The nanobody covered a patch on a late embryogenesis abundant (LEA-2 subgroup) domain-containing protein from Wenzhouxiangellaceae. The patch spanned one face of a helix, a strand ending in an acidic, glycine-rich turn, and neighboring loops. All structures and binding effects described here were computed, and none was measured in a laboratory.

Target sequence: MCAGLVACGGGPRQVRGELPLVMLETLSLDGEGVVLQLAVRNINDTRLQINRVNVELRLDSAAAASLNSVPVDVQIPPRGRDMLHFEAMLEPRAVELLAALENNDRNSVGWQIEITFDPDRGRQRSEGSGFLHPVPGQPGRFR

Starting nanobody: QVQLQESGGGLVQAGGSLRLSCAASGNTRNILTIGWYRQAPGKEREFVAAIILGVRTKYADSVKGRFTISRDNAKNTVYLQMNSLKPEDTAVYYCASNFRVYWGQGTQVTVSS

Predicted structure:
Amino acid sequence: MCAGLVACGGGPRQVRGELPLVMLETLSLDGEGVVLQLAVRNINDTRLQINRVNVELRLDSAAAASLNSVPVDVQIPPRGRDMLHFEAMLEPRAVELLAALENNDRNSVGWQIEITFDPDRGRQRSEGSGFLHPVPGQPGRFR
Amino acid sequence: QVQLQESGGGLVQAGGSLRLSCAASGNTRNILTIGWYRQAPGKEREFVAAIILGVRTKYADSVKGRFTISRDNAKNTVYLQMNSLKPEDTAVYYCASNFRVYWGQGTQVTVSS
């Protein structure tokens, strides 16, 4: 029966680790799109293996960029973190919002991100949010 | 609400040079990037070069060292200087802004051997 506790509705004896914390650290314009740097922090005491991810970025609640099943192939030590690096195309509305930041028509733009880890094996998903500002002296870079 | 107009295309002998221009008009305040793409007959449109906020440049490997993108800071005009032209550079060249959101009509470049 102890070995069969999982069969009791898949419930209270199954311990899953906490999902990683995710933050958009920088967004940088590049000649064909943007480069996103995402920090992923493993908040568990066990090693975290991430092979592929989906990434959905929103700016001011509008769809801004998406990546489907891209390879990352990283291992994050217990309580460690890593910086993931993605190239993406921007939706037209996101271009308008970033132009407004660059032109000082706005001081900030809200960002929301959803990252799905290893989407082919399930839908474990982390979310993050914050605000983007222009980086002084660095045109086309935001954090 | 951005309009792009290319000019400067034409017929040139291999080894020669051409300068393409992309004039932007309309709401040019919102332009973050201006780039050049090209499409040869029967091929997909491919990236050539871009200038980001008038200061940073990026080039396709096939044109590095031969092509130079530049911007006149006092004008809304971007230039593509094409040197050491090869028959393989024959294509319709398109100006695009903001990561391919706005496009010009294209200008033909033909490089004869």

Both chains are numbered sequentially, without an antibody numbering scheme. The nanobody's CDR1 lay against the target helix around Ala99 and Asn103, CDR2 met target Leu29 to Gly31 and Pro139, and CDR3 reached target Glu32 and Val95. Every mutation was in the nanobody, and each variant was built on and compared with the working design, the best one up to that point.

## Variant 1

R29T+K58H+R100D was predicted to destabilize the complex severely, and no reliable pose emerged. Nanobody Arg29, Lys58 and Arg100 had formed salt bridges with target Asp105, Asp30 and Glu32, respectively. Removing these positive charges, and reversing the last, probably spoiled the match to an acidic surface.

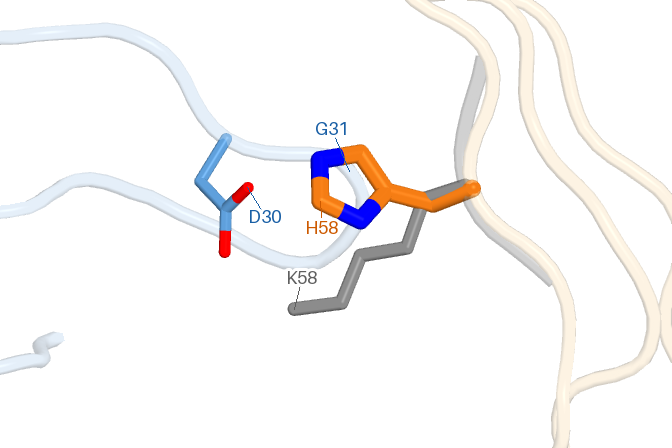
K58H is overlaid on the earlier pose near target Asp30 and Gly31, with the old side chain gray, the new one orange and target residues blue. Dashes in these pictures mark polar contacts in a single prediction; only those that persist from model to model count as bonds in the text.

## Variant 2

L32V+I52V+N98G scored far below the working design, with no dependable placement. Nanobody Leu32 had packed against target Leu29, Ala99 and Glu102, Ile52 against target Leu29 to Gly31, and Asn98 against target Val95. Each replacement was smaller, so together they may have left the interface underfilled.

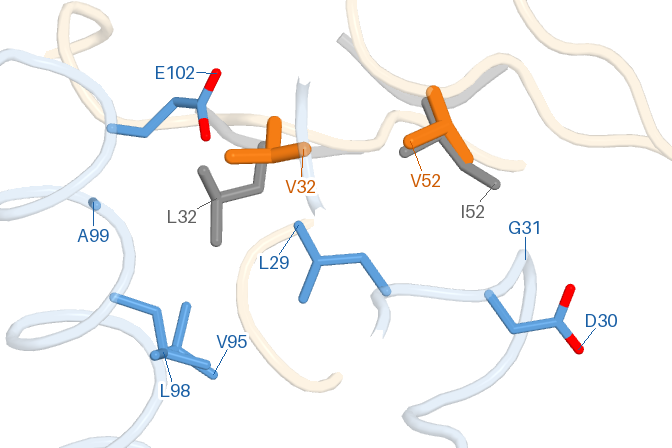
L32V and I52V are overlaid on the earlier pose near target Leu29, Gly31 and Ala99.

## Variant 3

N30I+A50H+I52N was computed to be strongly unfavorable, leaving the binding position uncertain. Isoleucine could not reproduce nanobody Asn30's hydrogen bond to target Asn103. In CDR2, histidine may have crowded target Gly31, where alanine had fitted, while asparagine offered a polar group to nonpolar target Leu29.

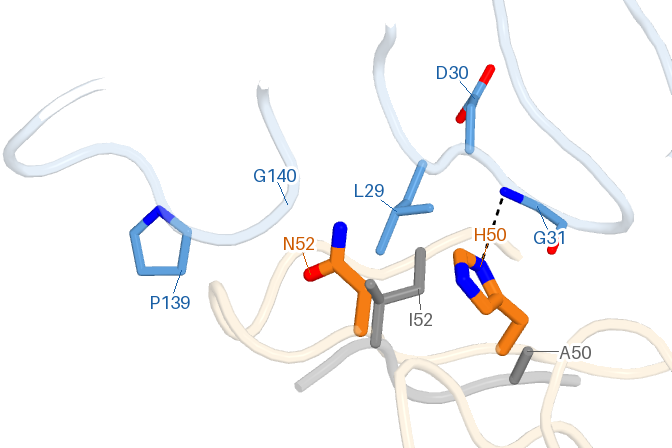
I52N and A50H are shown with target Leu29, Asp30 and Gly31.

## Variant 4

With R29K+A50P+N98V, the modelled interaction got much weaker and the pose was unresolved. Lysine kept the charge suited to target Asp105 but lacked the branched hydrogen-bonding group that nanobody Arg29 had presented to target Asn103. Proline may also have distorted the nanobody strand beside target Gly31, and valine changed the shape facing target Val95.

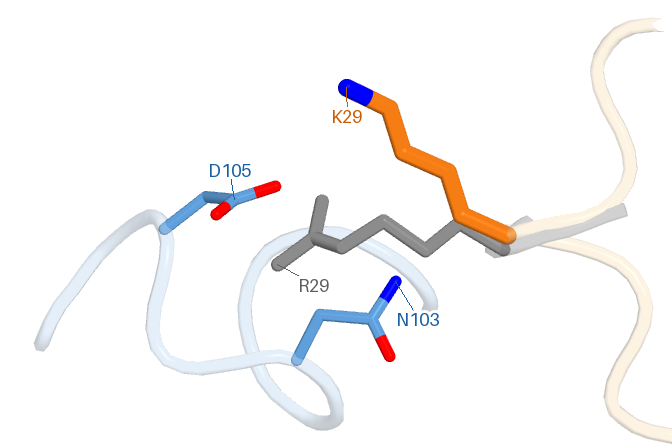
R29K is overlaid on the earlier pose beside target Asn103 and Asp105.

## Variant 5

N30S+I34M was predicted to stabilize the complex and became the working design. Nanobody Asn30 had packed on target Ala99 and hydrogen-bonded to target Asn103, whereas serine only grazed Ala99. Nanobody position 34 made no consistent target contact before or after. The contacts did not explain the gain, although a subtle reshaping of CDR1 was possible.

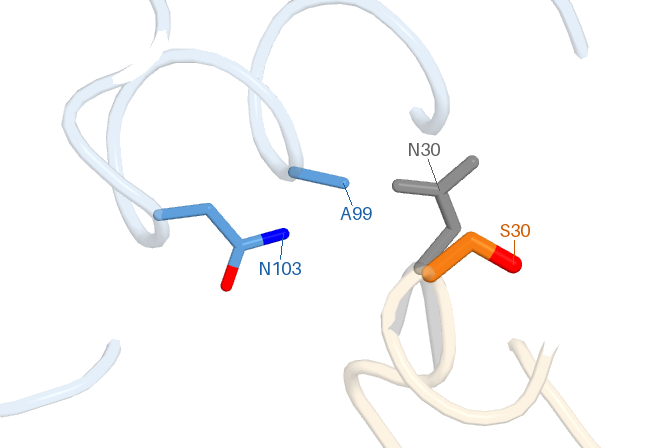
N30S is shown beside target Ala99 and Asn103.

## Variant 6

I52T scored below the working design. Threonine in CDR2 still packed on target Leu29, but exchanged contact with target Asp30 for a hydrogen bond to the backbone of target Gly31. Elsewhere, nanobody Lys58 left Gly31 and gained a salt bridge to target Glu32, while nanobody Arg29 lost its hydrogen bond to the target Asn103 backbone. In this setting, the new bonds apparently did not repay the losses.

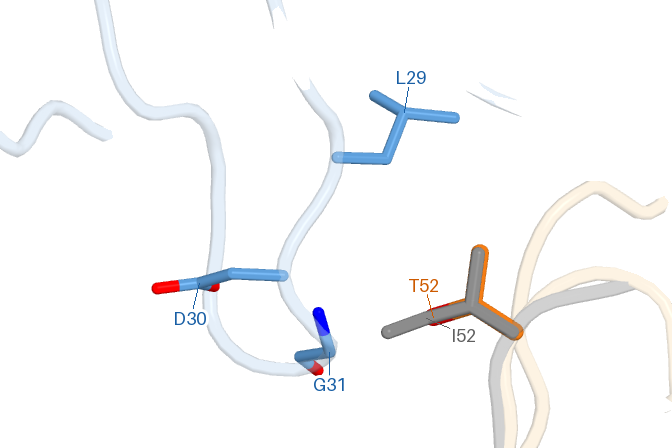
I52T is shown with target Leu29, Asp30 and Gly31.

## Variant 7

F99K+R100T was computed to be highly unfavorable and yielded no trustworthy pose. In CDR3, Phe99 had covered target Leu29, Gly31 to Gly33 and Val95, while Arg100 had paired with target Glu32. Glycines leave backbone exposed for a flat ring to rest on, and a flexible, charged lysine was probably a poor substitute. Threonine could not maintain the salt bridge.

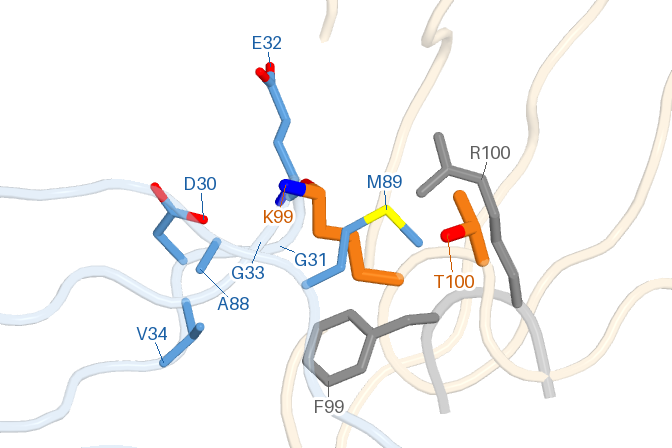
F99K and R100T are shown near target Gly31, Glu32 and Gly33.

## Variant 8

The modelled interaction weakened sharply with L32T+L53Q+F99H, and the nanobody's placement was uncertain. Its Leu32 and Phe99 had shared target Leu29, and its Leu53 had rested on target Glu102 and Pro139. All the replacements were more polar, which likely reduced the benefit of burying this surface.

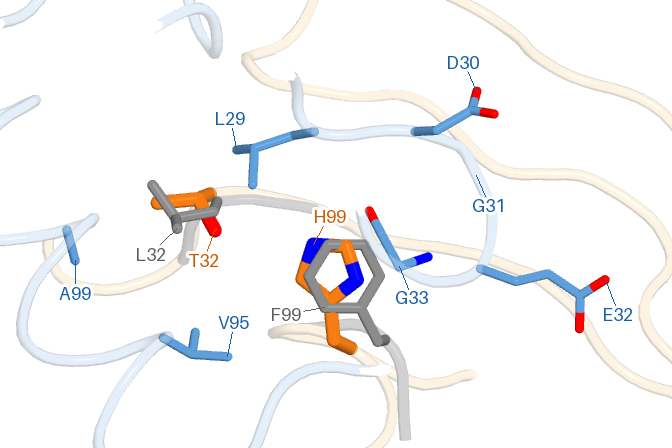
F99H and L32T are overlaid on the earlier pose near target Leu29, Gly31 and Val95.

## Variant 9

R29V+L32I scored well below the working design. Nanobody Val29 kept the hydrogen bond from its own backbone to target Asn103, but arginine's side-chain contacts with that residue and its salt bridge to target Asp105 were gone. Nanobody Ile32 held target Leu29 and Ala99 and gained Val95, but lost Leu98 and Glu102. Together, the mutations seemed to release the far end of the target helix.

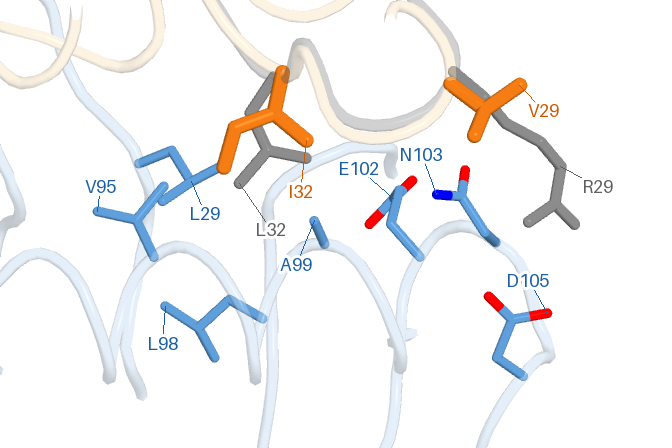
L32I and R29V are shown with target Leu29, Ala99, Asn103 and Asp105.

## Variant 10

R29L+L32K+K58Q was predicted to destabilize the complex greatly, and no pose was credible. Leucine and glutamine could not form the salt bridges to target Asp105 and Asp30. Lysine at nanobody position 32 probably added the cost of burying a charge near target Leu29 and Leu98.

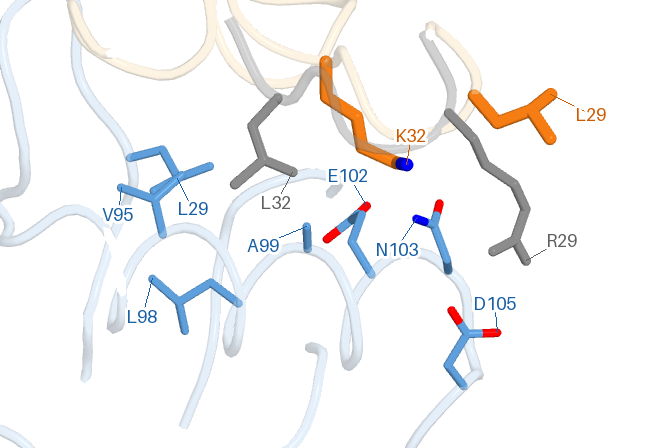
L32K and R29L are overlaid on the earlier pose near target Leu29, Leu98 and Asp105.

## Variant 11

L32M+R56N+R100K made the modelled interaction far weaker. Nanobody Met32 kept most of leucine's packing but traded target Glu102 for Val95. Nanobody Arg56 had hydrogen-bonded to the backbones of target Leu29 and Pro139, whereas the shorter asparagine only brushed Pro139. Nanobody Lys100 lay on target Met89 without the salt bridge to Glu32, suggesting that charge alone did not secure that pairing.

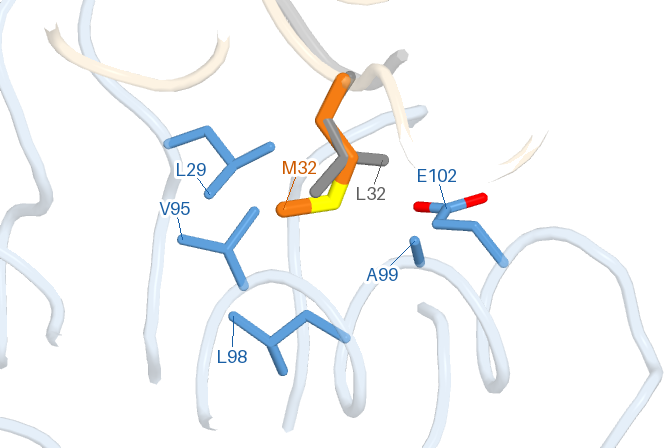
L32M is shown among target Leu29, Val95, Leu98, Ala99 and Glu102.

## Variant 12

L32I+L53F+F99L was computed to be unfavorable. Nanobody Ile32 again gave up target Leu98 and Glu102 for Val95. Nanobody Phe53 added contact with target Leu29 and Gly140, while nanobody Leu99 stayed on the glycine-rich turn but exchanged target Leu29 for Leu90. Keeping these positions nonpolar may have limited the damage, though their shapes apparently fitted less well together.

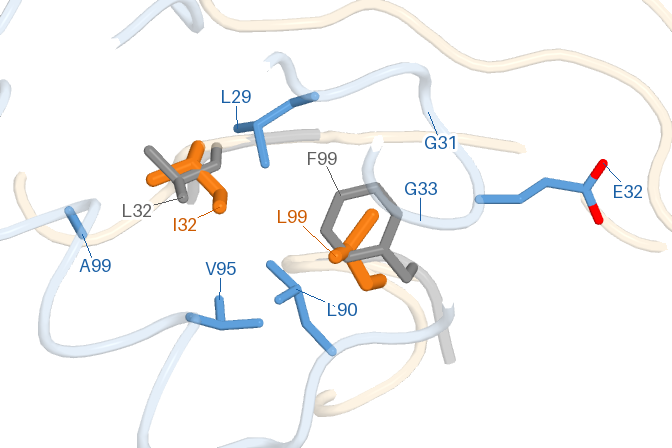
F99L and L32I are shown with target Leu29, Gly31, Leu90 and Val95.

## Variant 13

L32N+A50T+F99K scored far below the working design, without a settled pose. Polar and charged groups replaced the nanobody's leucine and phenylalanine over target Leu29, probably disrupting their packing. Threonine also added bulk where nanobody Ala50 had met target Gly31.

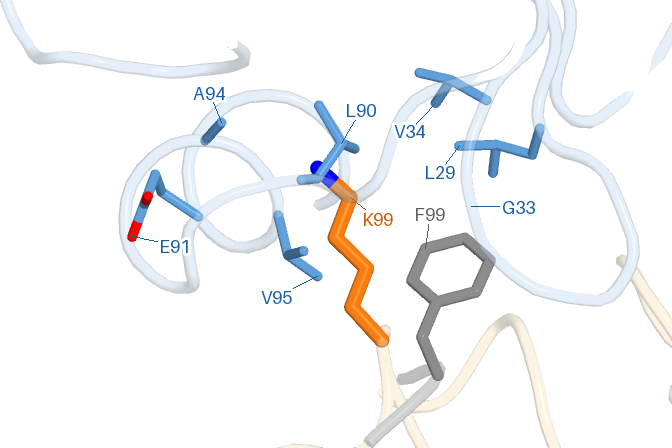
F99K is overlaid on the earlier pose near target Leu29, Gly33, Leu90 and Val95.

## Variant 14

With L53V+K58R+V101L, the modelled interaction got stronger, and all three mutations were carried forward. Nanobody Val53 kept target Glu102 and Pro139 and added Gly140. Nanobody Arg58 preserved the salt bridge to target Asp30 and also packed against it, despite lying near the like-charged target Arg141. The longer Leu101 in CDR3 reached target Val95 as well as Pro92, although nanobody Phe99 lost Val95. Closer packing plausibly helped, but no single mutation could be credited.

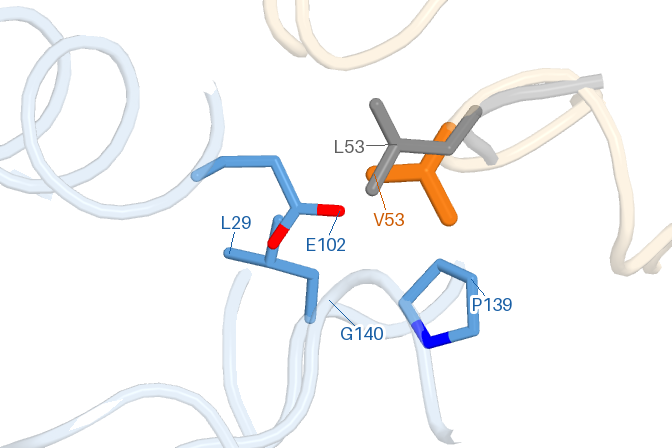
L53V is shown with target Glu102, Pro139 and Gly140.

## Variant 15

S30R+L32F+R56V was predicted to be strongly destabilizing, and the pose could not be established. The larger CDR1 side chains may have crowded the target helix around Ala99. Valine removed nanobody Arg56's possible repulsion with target Arg141, but could not supply its hydrogen bonds to the backbones of target Leu29 and Pro139.

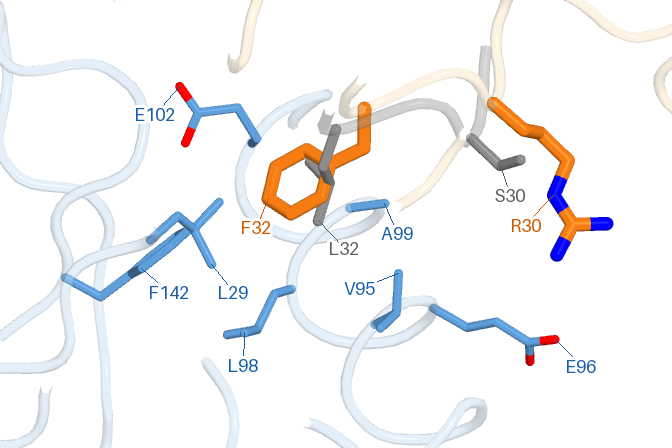
L32F and S30R are shown near target Leu29, Leu98 and Ala99.

## Variant 16

I52T, repeated on the updated working design, was computed to be favorable and was kept. Threonine retained target Leu29 and lost Asp30, this time without bonding to Gly31. Nanobody Tyr37 gained packing on target Glu32, and nanobody Phe99 regained target Val95. Meanwhile, nanobody Arg29 lost the hydrogen bond from its backbone to target Asn103, and Arg56 lost its bond to target Pro139. The contacts did not clearly explain the reversal from variant 6, but the mutation's effect appeared to depend on the changes made since.

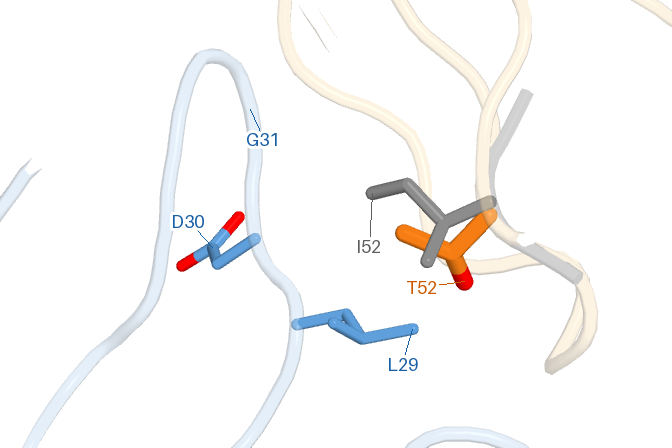
I52T is shown beside target Leu29, Asp30 and Gly31.

## What the predictions favored

The best design combined N30S+I34M+I52T+L53V+K58R+V101L. It scored far above the starting nanobody, with a confidently modelled interface.

Final nanobody: QVQLQESGGGLVQAGGSLRLSCAASGNTRSILTMGWYRQAPGKEREFVAAITVGVRTRYADSVKGRFTISRDNAKNTVYLQMNSLKPEDTAVYYCASNFRLYWGQGTQVTVSS

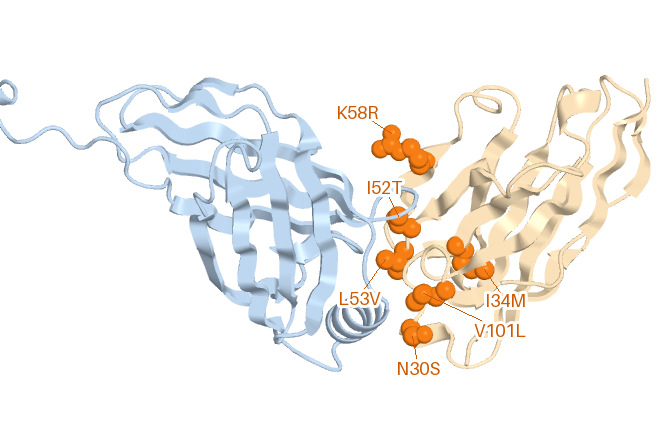
The whole final complex shows the target in pale blue, the nanobody in pale orange and the mutated side chains as orange spheres.

The predictions favored a nonpolar center ringed by positive charge. Nanobody Leu32 filled the space between target Leu29 and the helix, Phe99 covered the glycine-rich turn, and Leu101 met target Pro92 and Val95. Small residues suited CDR2: Ala50 against target Gly31, Val53 against Pro139 and, in the final context, Thr52 against Leu29. Arginines at nanobody positions 29, 58 and 100 paired with target Asp105, Asp30 and Glu32, the last also met by framework Tyr37 and Phe47.

The models argued against removing those charges, swapping Arg29 or Arg100 for lysine, enlarging Ala50, or replacing Leu32 or Phe99, especially with polar residues. These warnings all came from combined mutations, so the individual costs remained uncertain.